Scientist: The target is a 3-hydroxyacyl-[acyl-carrier-protein] dehydratase from Bacillota: MGMENIDIKAILPHRYPFLLVDRIVEVKKNEYVKCLKNVSNNEPFFSGHFPEKSIFPGVLLIEALAQVTGIMYAYEPNEDTESLIGYLAGIKSMRFYRLITPGDQIILESTCKMTWDNIIEAEVTAYVGDELAAKGVIRVTKNDA

The starting minibinder has 66 residues: GVYKATRVLNVDEGWYMRFLLFLHEVQEYVQRREGYDKVKEVDVEIFYFIENGIPKARIEIRIEVD

Folding the sequences together gives this model.
């Protein structure tokens, strides 16, 4: 099966304007995921960030990384008929290295470090081209922790 | 230095967006005071609990700068 056959809306409950993942490039359940997001001038938050220059907010980049981590955990066609609602449960050492602006394509990656019953800890990165834009470790939970 | 912020939110419809807005506000506050290239680390812990039958989340944010 090609990755273009995977419907993100069947895996994640997020919808417009909060679904921040455009396409799954590669996914291996509980191991690794690679996705992309194209940034456009019509993103809802640009009206307030900043008046002279649209800059993609760091918090939304974090949320996009949480969404791709949720895909990594939820992807299992035979067993995951239930929607998996992943909430950020923690952020460690998240650093930002460059700004993201309209016209950028963000490559979002998550590599599983540990899974427990309701918690995933993953190392995450965001790239624009060859440039690292963000890197850190996040924890995502399926329910109340 | 180190910046800390804490907020308790009701876990109702829309709470997660309010959490993300709180995180954004704290991060922007630090970045305006210190500069975008001074943030060394962002850490967030979220504690879920029930108070008088109401689900709640206590959010603790720590931002370390160079």
């Amino acid at each position: 099966m090609g990755m273009e056959n995977i419907d993100i809306k069947a895996i994640l409950p997020h919808r417009y304007p909060f679904l921040l993942v455009d396409r799954i490039v590669e996914v291996k359940k509980n191991e690794y995921v690679k996705c992309l997001k194209n940034v456009s001038n019509n993103e809802p938050f640009f009206s307030g960030h900043f008046p002279e220059k649209s800059i993609f907010p760091g918090v939304l980049l974090i949320e996009a990384l949480a969404q791709v981590t949720g895909i990594m955990y939820a992807y299992e066609p035979n067993e995951d008929t239930e929607s998996l609602i992943g909430y950020l449960a923690g952020i460690k050492s998240m650093r930002f290295y460059r700004l993201i602006t309209p016209g950028d394509q963000i490559i979002l990656e998550s590599t599983c470090k540990m899974t427990w019953d309701n918690i995933i800890e993953a190392e995450v990165t965001a790239y624009v081209g060859d440039e690292l834009a963000a890197k850190g470790v996040i924890r995502v939970t399926k329910n109340d922790a | 230095g180190v910046y800390k912020a804490t907020r308790v939110l009701n876990v109702d419809e829309g709470w997660y967006m309010r959490f993300l807005l709180f995180l954004h506000e704290v991060q922007e506050y630090v970045q305006r005071r210190e500069g975008y290239d001074k943030v060394k680390e962002v850490d967030v812990e979220i504690f879920y609990f029930i108070e008088n039958g109401i689900p709640k989340a206590r959010i603790e944010i720590r931002i370390e700068v160079d």

Where do they meet?

Colleague: The structures and outcomes here are all computed, not measured. The binder's first helix lies against target Phe18, Val59, Glu63, Tyr87 and Leu88, while its second strand pairs with the target strand around Ile91. Nearby are target Phe96 and a loop carrying His49 and Phe50.

Scientist: The first step edits the binder with Gln27→Met and Val44→Ile. Gln27, on the helix, grazes target Val59, Ile62 and Phe96. Val44, on the strand, packs against target Ile91 and shares a backbone hydrogen bond with it. Does predicted binding survive intact?

Colleague: Yes, and it improves greatly, making this the incumbent, the design to build on. Met27 settles against target Gly58 and Phe96, while Ile44 keeps valine's contacts. Methionine plausibly suits that nonpolar patch better than an amide does, though the edits come together.

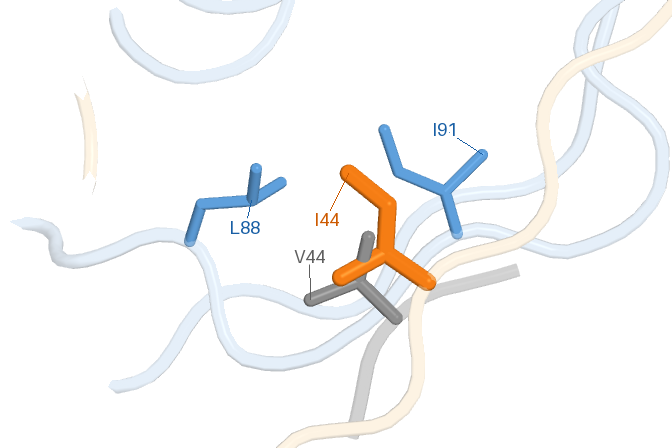
Val44→Ile beside target Leu88 and Ile91, with the old side chain gray, the new one orange and target residues blue. Dashes in these pictures mark polar contacts in a single prediction; some don't hold up in repeat predictions, and the text doesn't count them.

Scientist: Next are Leu23→Glu, Lys40→Val and Glu41→Lys. Leu23 touches target Val59, Lys40 pairs its backbone with target Phe96, and Glu41 contacts target Ser93 and forms a salt bridge with Arg95. Is the predicted binder stronger or weaker?

Colleague: Much weaker, with no reliable placement on the target. Putting a charge against target Val59 could be costly, as could reversing the charge beside Arg95, but the effects can't be separated.

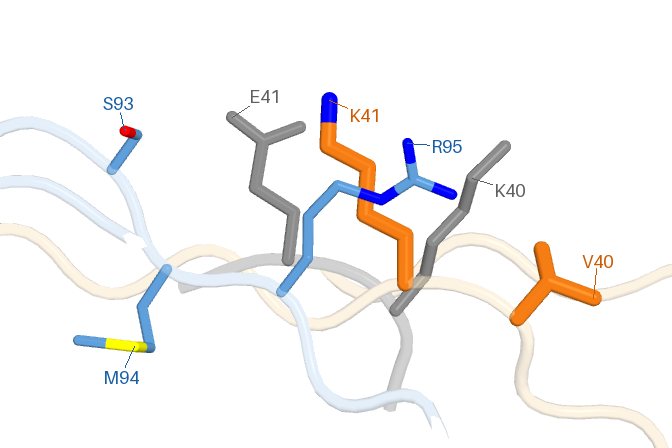
Glu41→Lys and Lys40→Val near target Ser93, Met94 and Arg95.

Scientist: Consider Leu23→Tyr with Tyr36→Phe. Leu23 rests on target Val59, and Tyr36, in a loop, on target Phe50, Lys53 and Ile55. Is the pair neutral in the prediction?

Colleague: No, it's very detrimental, and the bound arrangement becomes uncertain. Tyrosine may be too bulky at 23, although losing the hydroxyl at 36 could also matter.

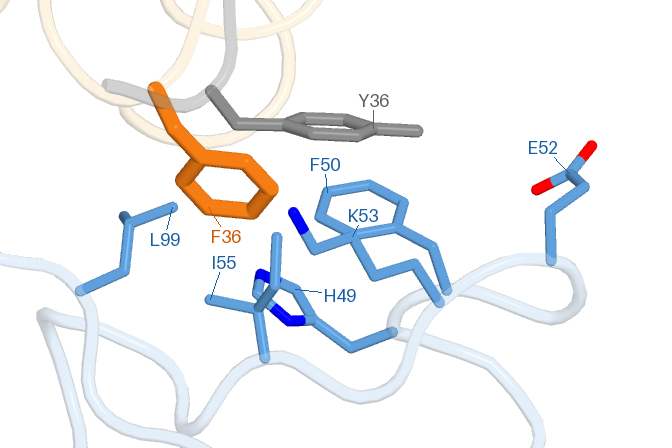
Tyr36→Phe, overlaid on the incumbent's pose, near target Phe50, Lys53 and Ile55.

Scientist: Would Tyr36→Asn, Asp43→Glu and Tyr48→Trp compromise the modelled hold? Tyr36 has those same three partners, Asp43 hydrogen-bonds to the backbone of target Ser93, and Tyr48 touches target Ala145.

Colleague: Yes, they likely would. Asn36 retains only target Ile55, Glu43 loses the hydrogen bond, and Trp48 finds no lasting partner. The loss is probably shared among them.

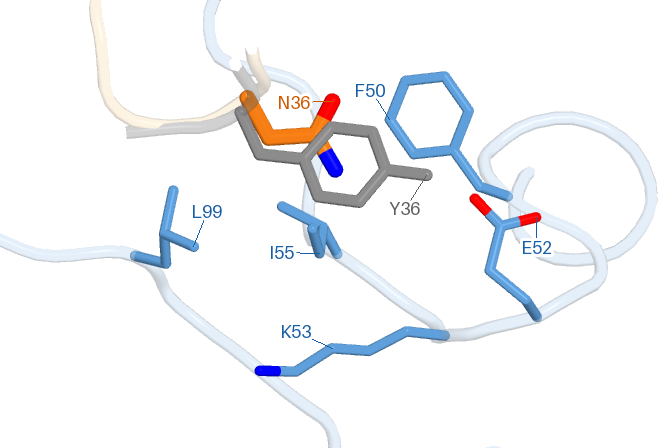
Tyr36→Asn near target Phe50, Lys53 and Ile55.

Scientist: Now Tyr16→Val and Val42→Trp. Tyr16 packs against target Glu63, Tyr87 and Leu88, hydrogen-bonding to Glu63 and the Leu88 backbone. Val42 pairs with the backbone of target Met94 and touches Phe96. Does predicted binding survive?

Colleague: No, it weakens sharply, leaving no trustworthy pose. Valine lacks tyrosine's reach and hydroxyl, and tryptophan may crowd the paired strands.

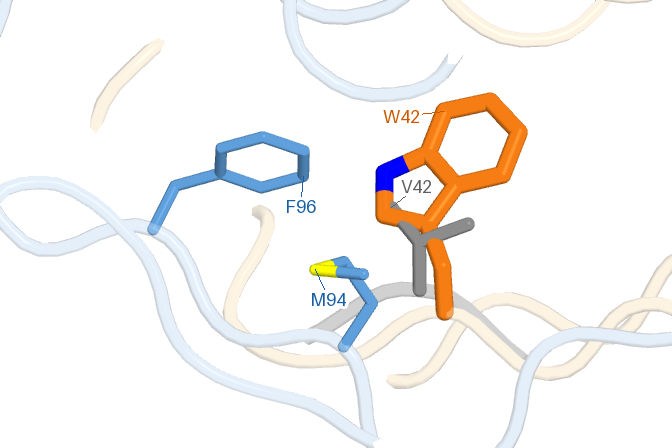
Val42→Trp beside target Met94 and Phe96.

Scientist: What about Tyr16→His, Tyr36→Pro and Asp37→Glu? Both tyrosines start with the contacts we've described, and Asp37 touches target Leu99. Stronger or weaker, as modelled?

Colleague: Weaker. His16 still bonds to target Glu63 and touches Tyr87, but loses Leu88. Pro36 keeps only target Phe50, and Glu37 stays on Leu99. The helix also sheds contacts around target Val59, so the smaller rings may seat the binder less well.

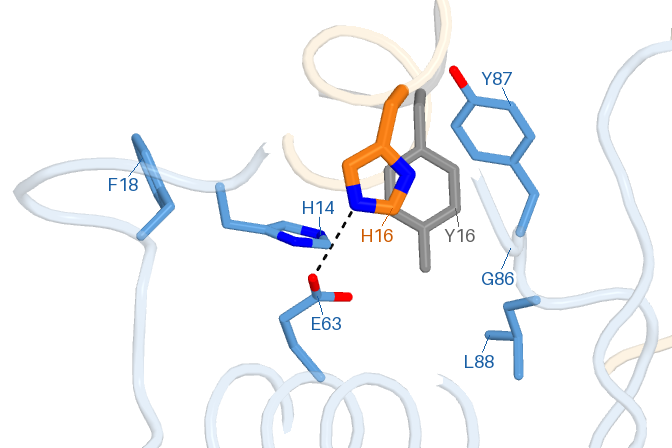
Tyr16→His among target Glu63, Tyr87 and Leu88.

Scientist: Take Tyr16→Ile, Met27→Gln and Tyr48→Met. Tyr16 links target Glu63 and Leu88, Met27 lies on target Gly58 and Phe96, and Tyr48 meets target Ala145. Is that computed to be neutral?

Colleague: No, it's severely detrimental, with no dependable complex. Isoleucine can't make tyrosine's side-chain hydrogen bonds, and glutamine returns polarity to the nonpolar patch. Either could contribute.

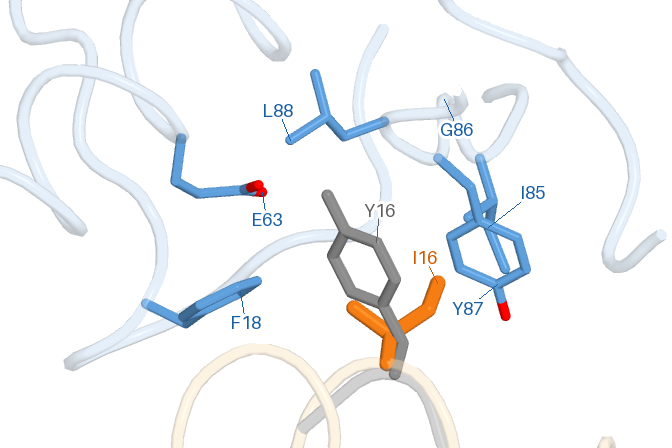
Tyr16→Ile, overlaid on the incumbent's pose, near target Glu63, Tyr87 and Leu88.

Scientist: Would Tyr36→His, Asp37→Glu and Glu45→Asp loosen the predicted hold? Tyr36 lies against the target's Phe50 loop, Asp37 touches target Leu99, and Glu45 now has no consistent partner.

Colleague: Yes, probably. His36 keeps target Phe50 and Ile55 but loses Lys53, while the acidic swaps leave their own contacts unchanged. Farther off, binder Tyr16 loses its bond to target Leu88. Position 36 may prefer tyrosine, though it never changes alone.

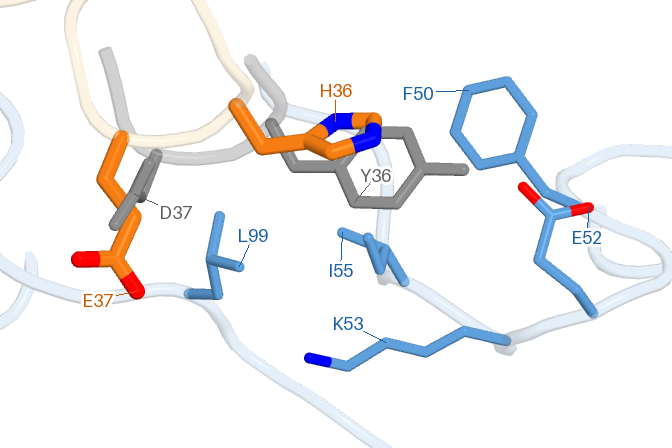
Tyr36→His and Asp37→Glu near target Phe50, Lys53, Ile55 and Leu99.

Scientist: Here is Lys40→Tyr by itself. Lys40 contributes just its backbone hydrogen bond to target Phe96. Does binding come through intact in the model?

Colleague: Yes, and it improves, giving a new incumbent. Tyr40 preserves the bond and also packs against target Phe96, so added aromatic contact is the likely reason. Binder Met27 gains target Ile62, and binder Glu28 trades contact with target Phe50 for a hydrogen bond to His49.

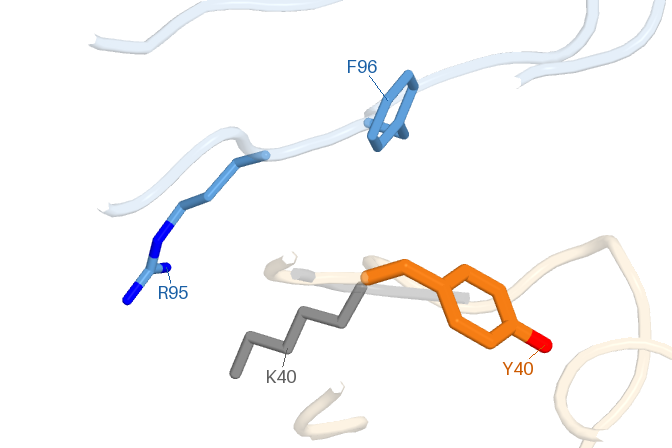
Lys40→Tyr beside target Arg95 and Phe96.

Scientist: And Met27→Thr alone? Met27 now reaches target Gly58, Ile62 and Phe96. Is the variant predicted to be stronger or weaker?

Colleague: Weaker. Thr27 makes no lasting contact, and a new salt bridge from binder Asp66 to target Arg95 doesn't compensate. This isolates methionine's value, which seems to lie in being both long and nonpolar.

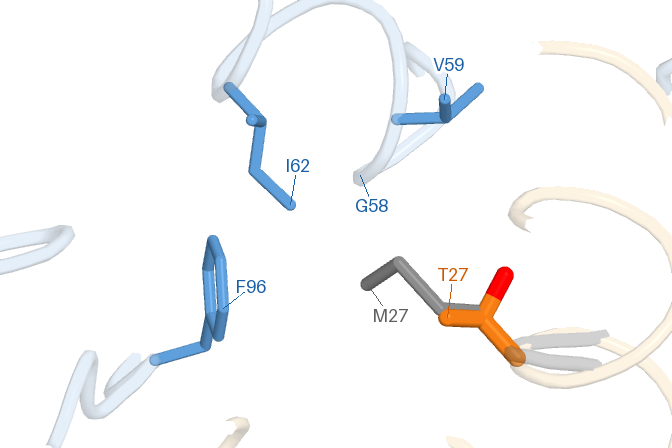
Met27→Thr facing target Gly58, Val59, Ile62 and Phe96.

Scientist: On the strand, take Glu41→Asp, Val42→Tyr and Ile44→Phe. Glu41 engages target Ser93 and Arg95, Val42 target Met94 and Phe96, and Ile44 target Ile91. Is the predicted effect neutral?

Colleague: No, it's detrimental. Asp41 keeps the salt bridge but loses its hydrogen bond to target Ser93. Tyr42 adds contacts with target Ser93 and Met94, and Phe44 with Leu88 and Gly90. Yet binder Leu20, Met27 and Glu28 all lose contacts, so the bulkier strand may push the helix away.

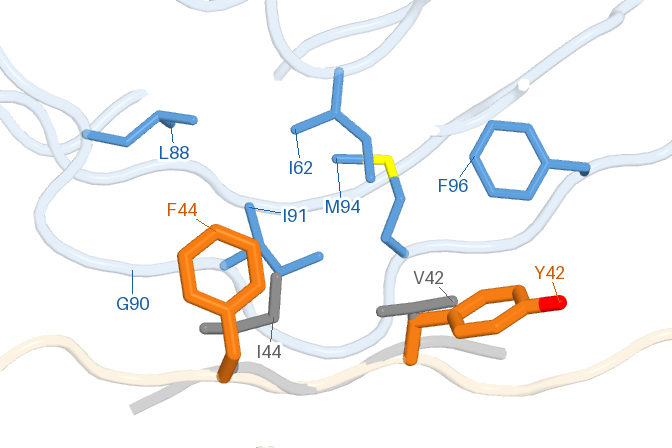
Val42→Tyr and Ile44→Phe near target Leu88, Ile91, Met94 and Phe96.

Scientist: Would Asp43→Leu with Ile44→Val compromise the computed hold? Asp43 bonds to the backbone of target Ser93, and Ile44 sits on target Ile91.

Colleague: Unlikely. The hold probably tightens, and this becomes the incumbent. Leu43 gives up the bond and leans on target Lys92, while Val44 keeps the Ile91 contacts. Binder Tyr16 gains target Phe18, and binder Asp66 pairs with target Arg95. Neither edit can take the credit, but isoleucine looks dispensable.

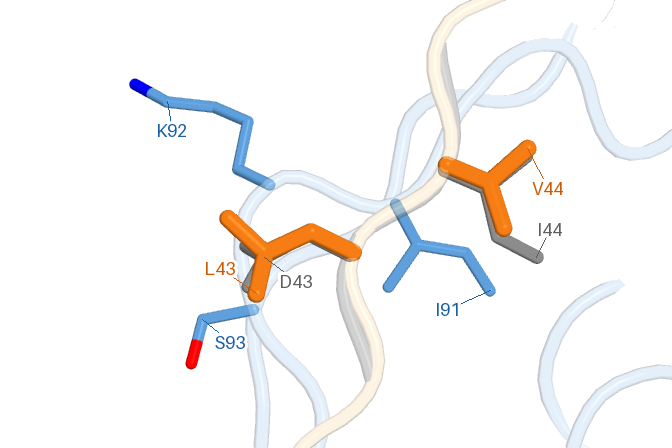
Ile44→Val and Asp43→Leu along target Ile91, Lys92 and Ser93.

Scientist: Then Glu28→Asp and Lys38→Ala. Glu28 touches and hydrogen-bonds to target His49, while Lys38 only brushes target Phe96. Does predicted binding survive?

Colleague: Yes, intact and about level, so the incumbent stays. The shorter Asp28 merely skims target His49 and Phe50, and Ala38 still brushes Phe96. The lost hydrogen bond apparently matters little.

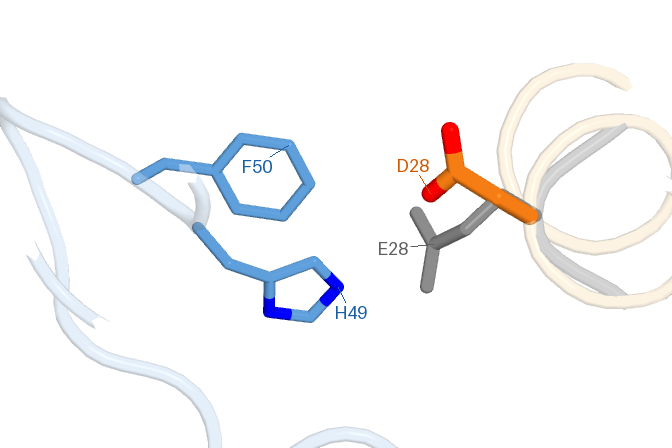
Glu28→Asp near target His49 and Phe50.

Scientist: How about Phe19→Tyr, Arg32→Asp and Val44→Arg? Phe19 packs against target Leu88, Arg32 grazes target Phe50, and Val44 rests on target Ile91. Stronger or weaker in the prediction?

Colleague: Far weaker, without a credible docked arrangement. A long, charged arginine seems ill suited to the nonpolar spot by target Ile91, though the other two edits may contribute.

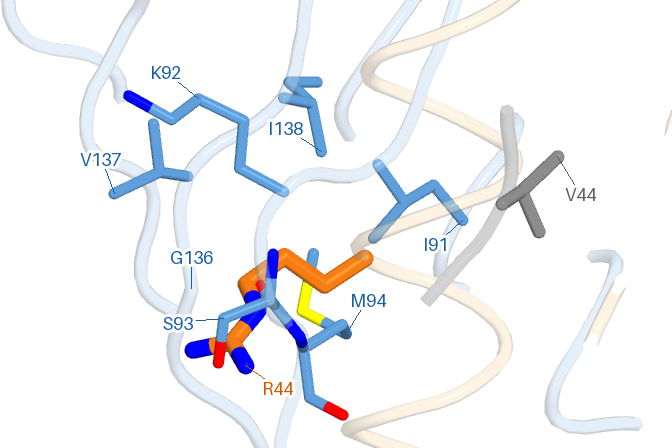
Val44→Arg, overlaid on the incumbent's pose, near target Ile91, Met94 and Ile138.

Scientist: Consider Trp15→Tyr, Asp37→Gly and Leu43→Asp. Trp15 now only skims target Asp144, Asp37 has no regular partner, and Leu43 touches target Lys92. Is the set neutral, as modelled?

Colleague: No, it's beneficial, and it becomes the incumbent. Tyr15 makes no persistent contact, Gly37 grazes target Leu99, and Asp43 regains its bond to the backbone of target Ser93. Binder Tyr36 picks up target Ile55, perhaps because glycine frees the loop. Since swaps in both directions at 43 accompany gains, the contacts don't clearly explain this one.

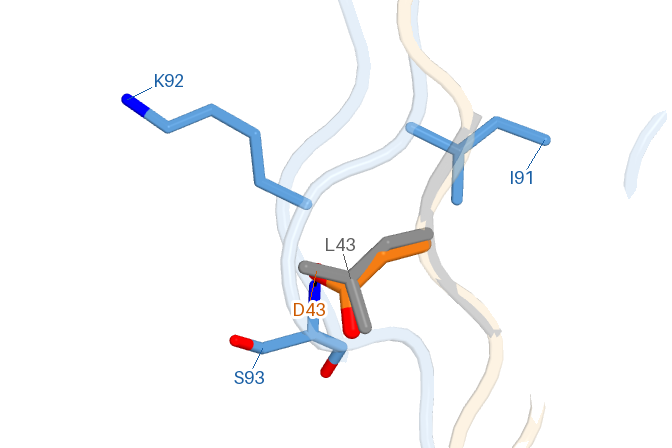
Leu43→Asp beside target Ile91, Lys92 and Ser93.

Scientist: Would Glu41→Lys and Asp66→Phe compromise the predicted hold? Both acids form salt bridges with target Arg95, and Glu41 also touches target Ser93.

Colleague: Unlikely. It probably stays the same, and the incumbent is retained. Lys41 still touches both residues despite placing like charges together, and Phe66 just grazes target Arg95. Those bridges seem expendable, which shifts suspicion for the earlier Lys41 variant toward Leu23→Glu or Lys40→Val.

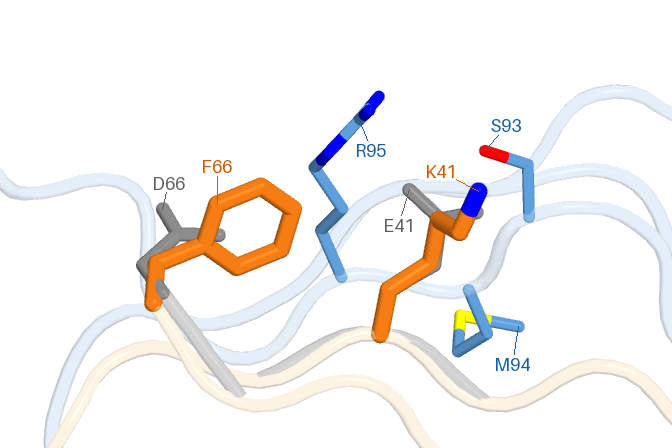
Glu41→Lys and Asp66→Phe near target Ser93, Met94 and Arg95.

Scientist: Take Gly37→Asp with Val39→Pro. Gly37 lightly touches target Leu99, and Val39 packs against target Tyr97. Does modelled binding survive?

Colleague: Yes, about unchanged, so the incumbent stands. Asp37 has no stable partner, Pro39 only skims target Arg95 and Phe96, and binder Glu41 loses its salt bridge. These loop positions appear tolerant, which casts doubt on glycine as the source of the earlier gain.

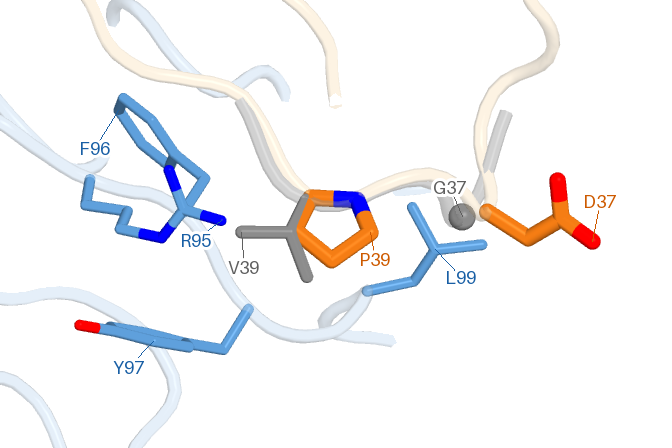
Val39→Pro and Gly37→Asp near target Arg95, Phe96, Tyr97 and Leu99.

Scientist: Which design comes out best overall?

Colleague: The one carrying Trp15→Tyr, Gln27→Met, Asp37→Gly and Lys40→Tyr, with positions 43 and 44 back at their starting residues. It is predicted to bind far better than the start, with a confidently modelled interface: GVYKATRVLNVDEGYYMRFLLFLHEVMEYVQRREGYGKVYEVDVEIFYFIENGIPKARIEIRIEVD

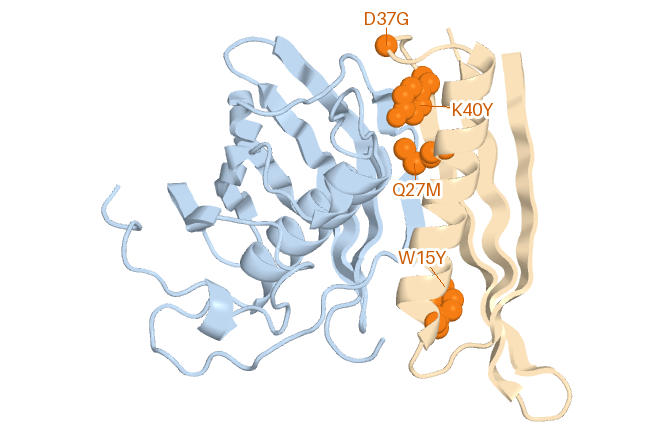
The final complex, with the target pale blue, the binder pale orange and side chains that differ from the start as orange spheres.

Scientist: So what does this target want from a binder?

Colleague: The predictions favor a helix and a paired strand that both reach target Phe96. The clearest evidence, from single edits, supports a long nonpolar methionine at binder position 27, against target Gly58, Ile62 and Phe96, and a tyrosine at 40, also against Phe96.

Combined edits give less certain support to Tyr16 bonding with target Glu63 and Leu88, Leu23 on target Val59, and Tyr36 against target Phe50 and Ile55. Compact nonpolar side chains at 42 and 44 appear to suit the backbone pairing with target Met94 and Ile91.

The predictions argue against shrinking 16, 27 or 36, putting charge or bulk at 23 or 44, and placing large rings at 42. They leave more freedom at 28, 37 to 39, 41 and 66, where packing and strand pairing nearby seem to count for more than the salt bridges to target Arg95.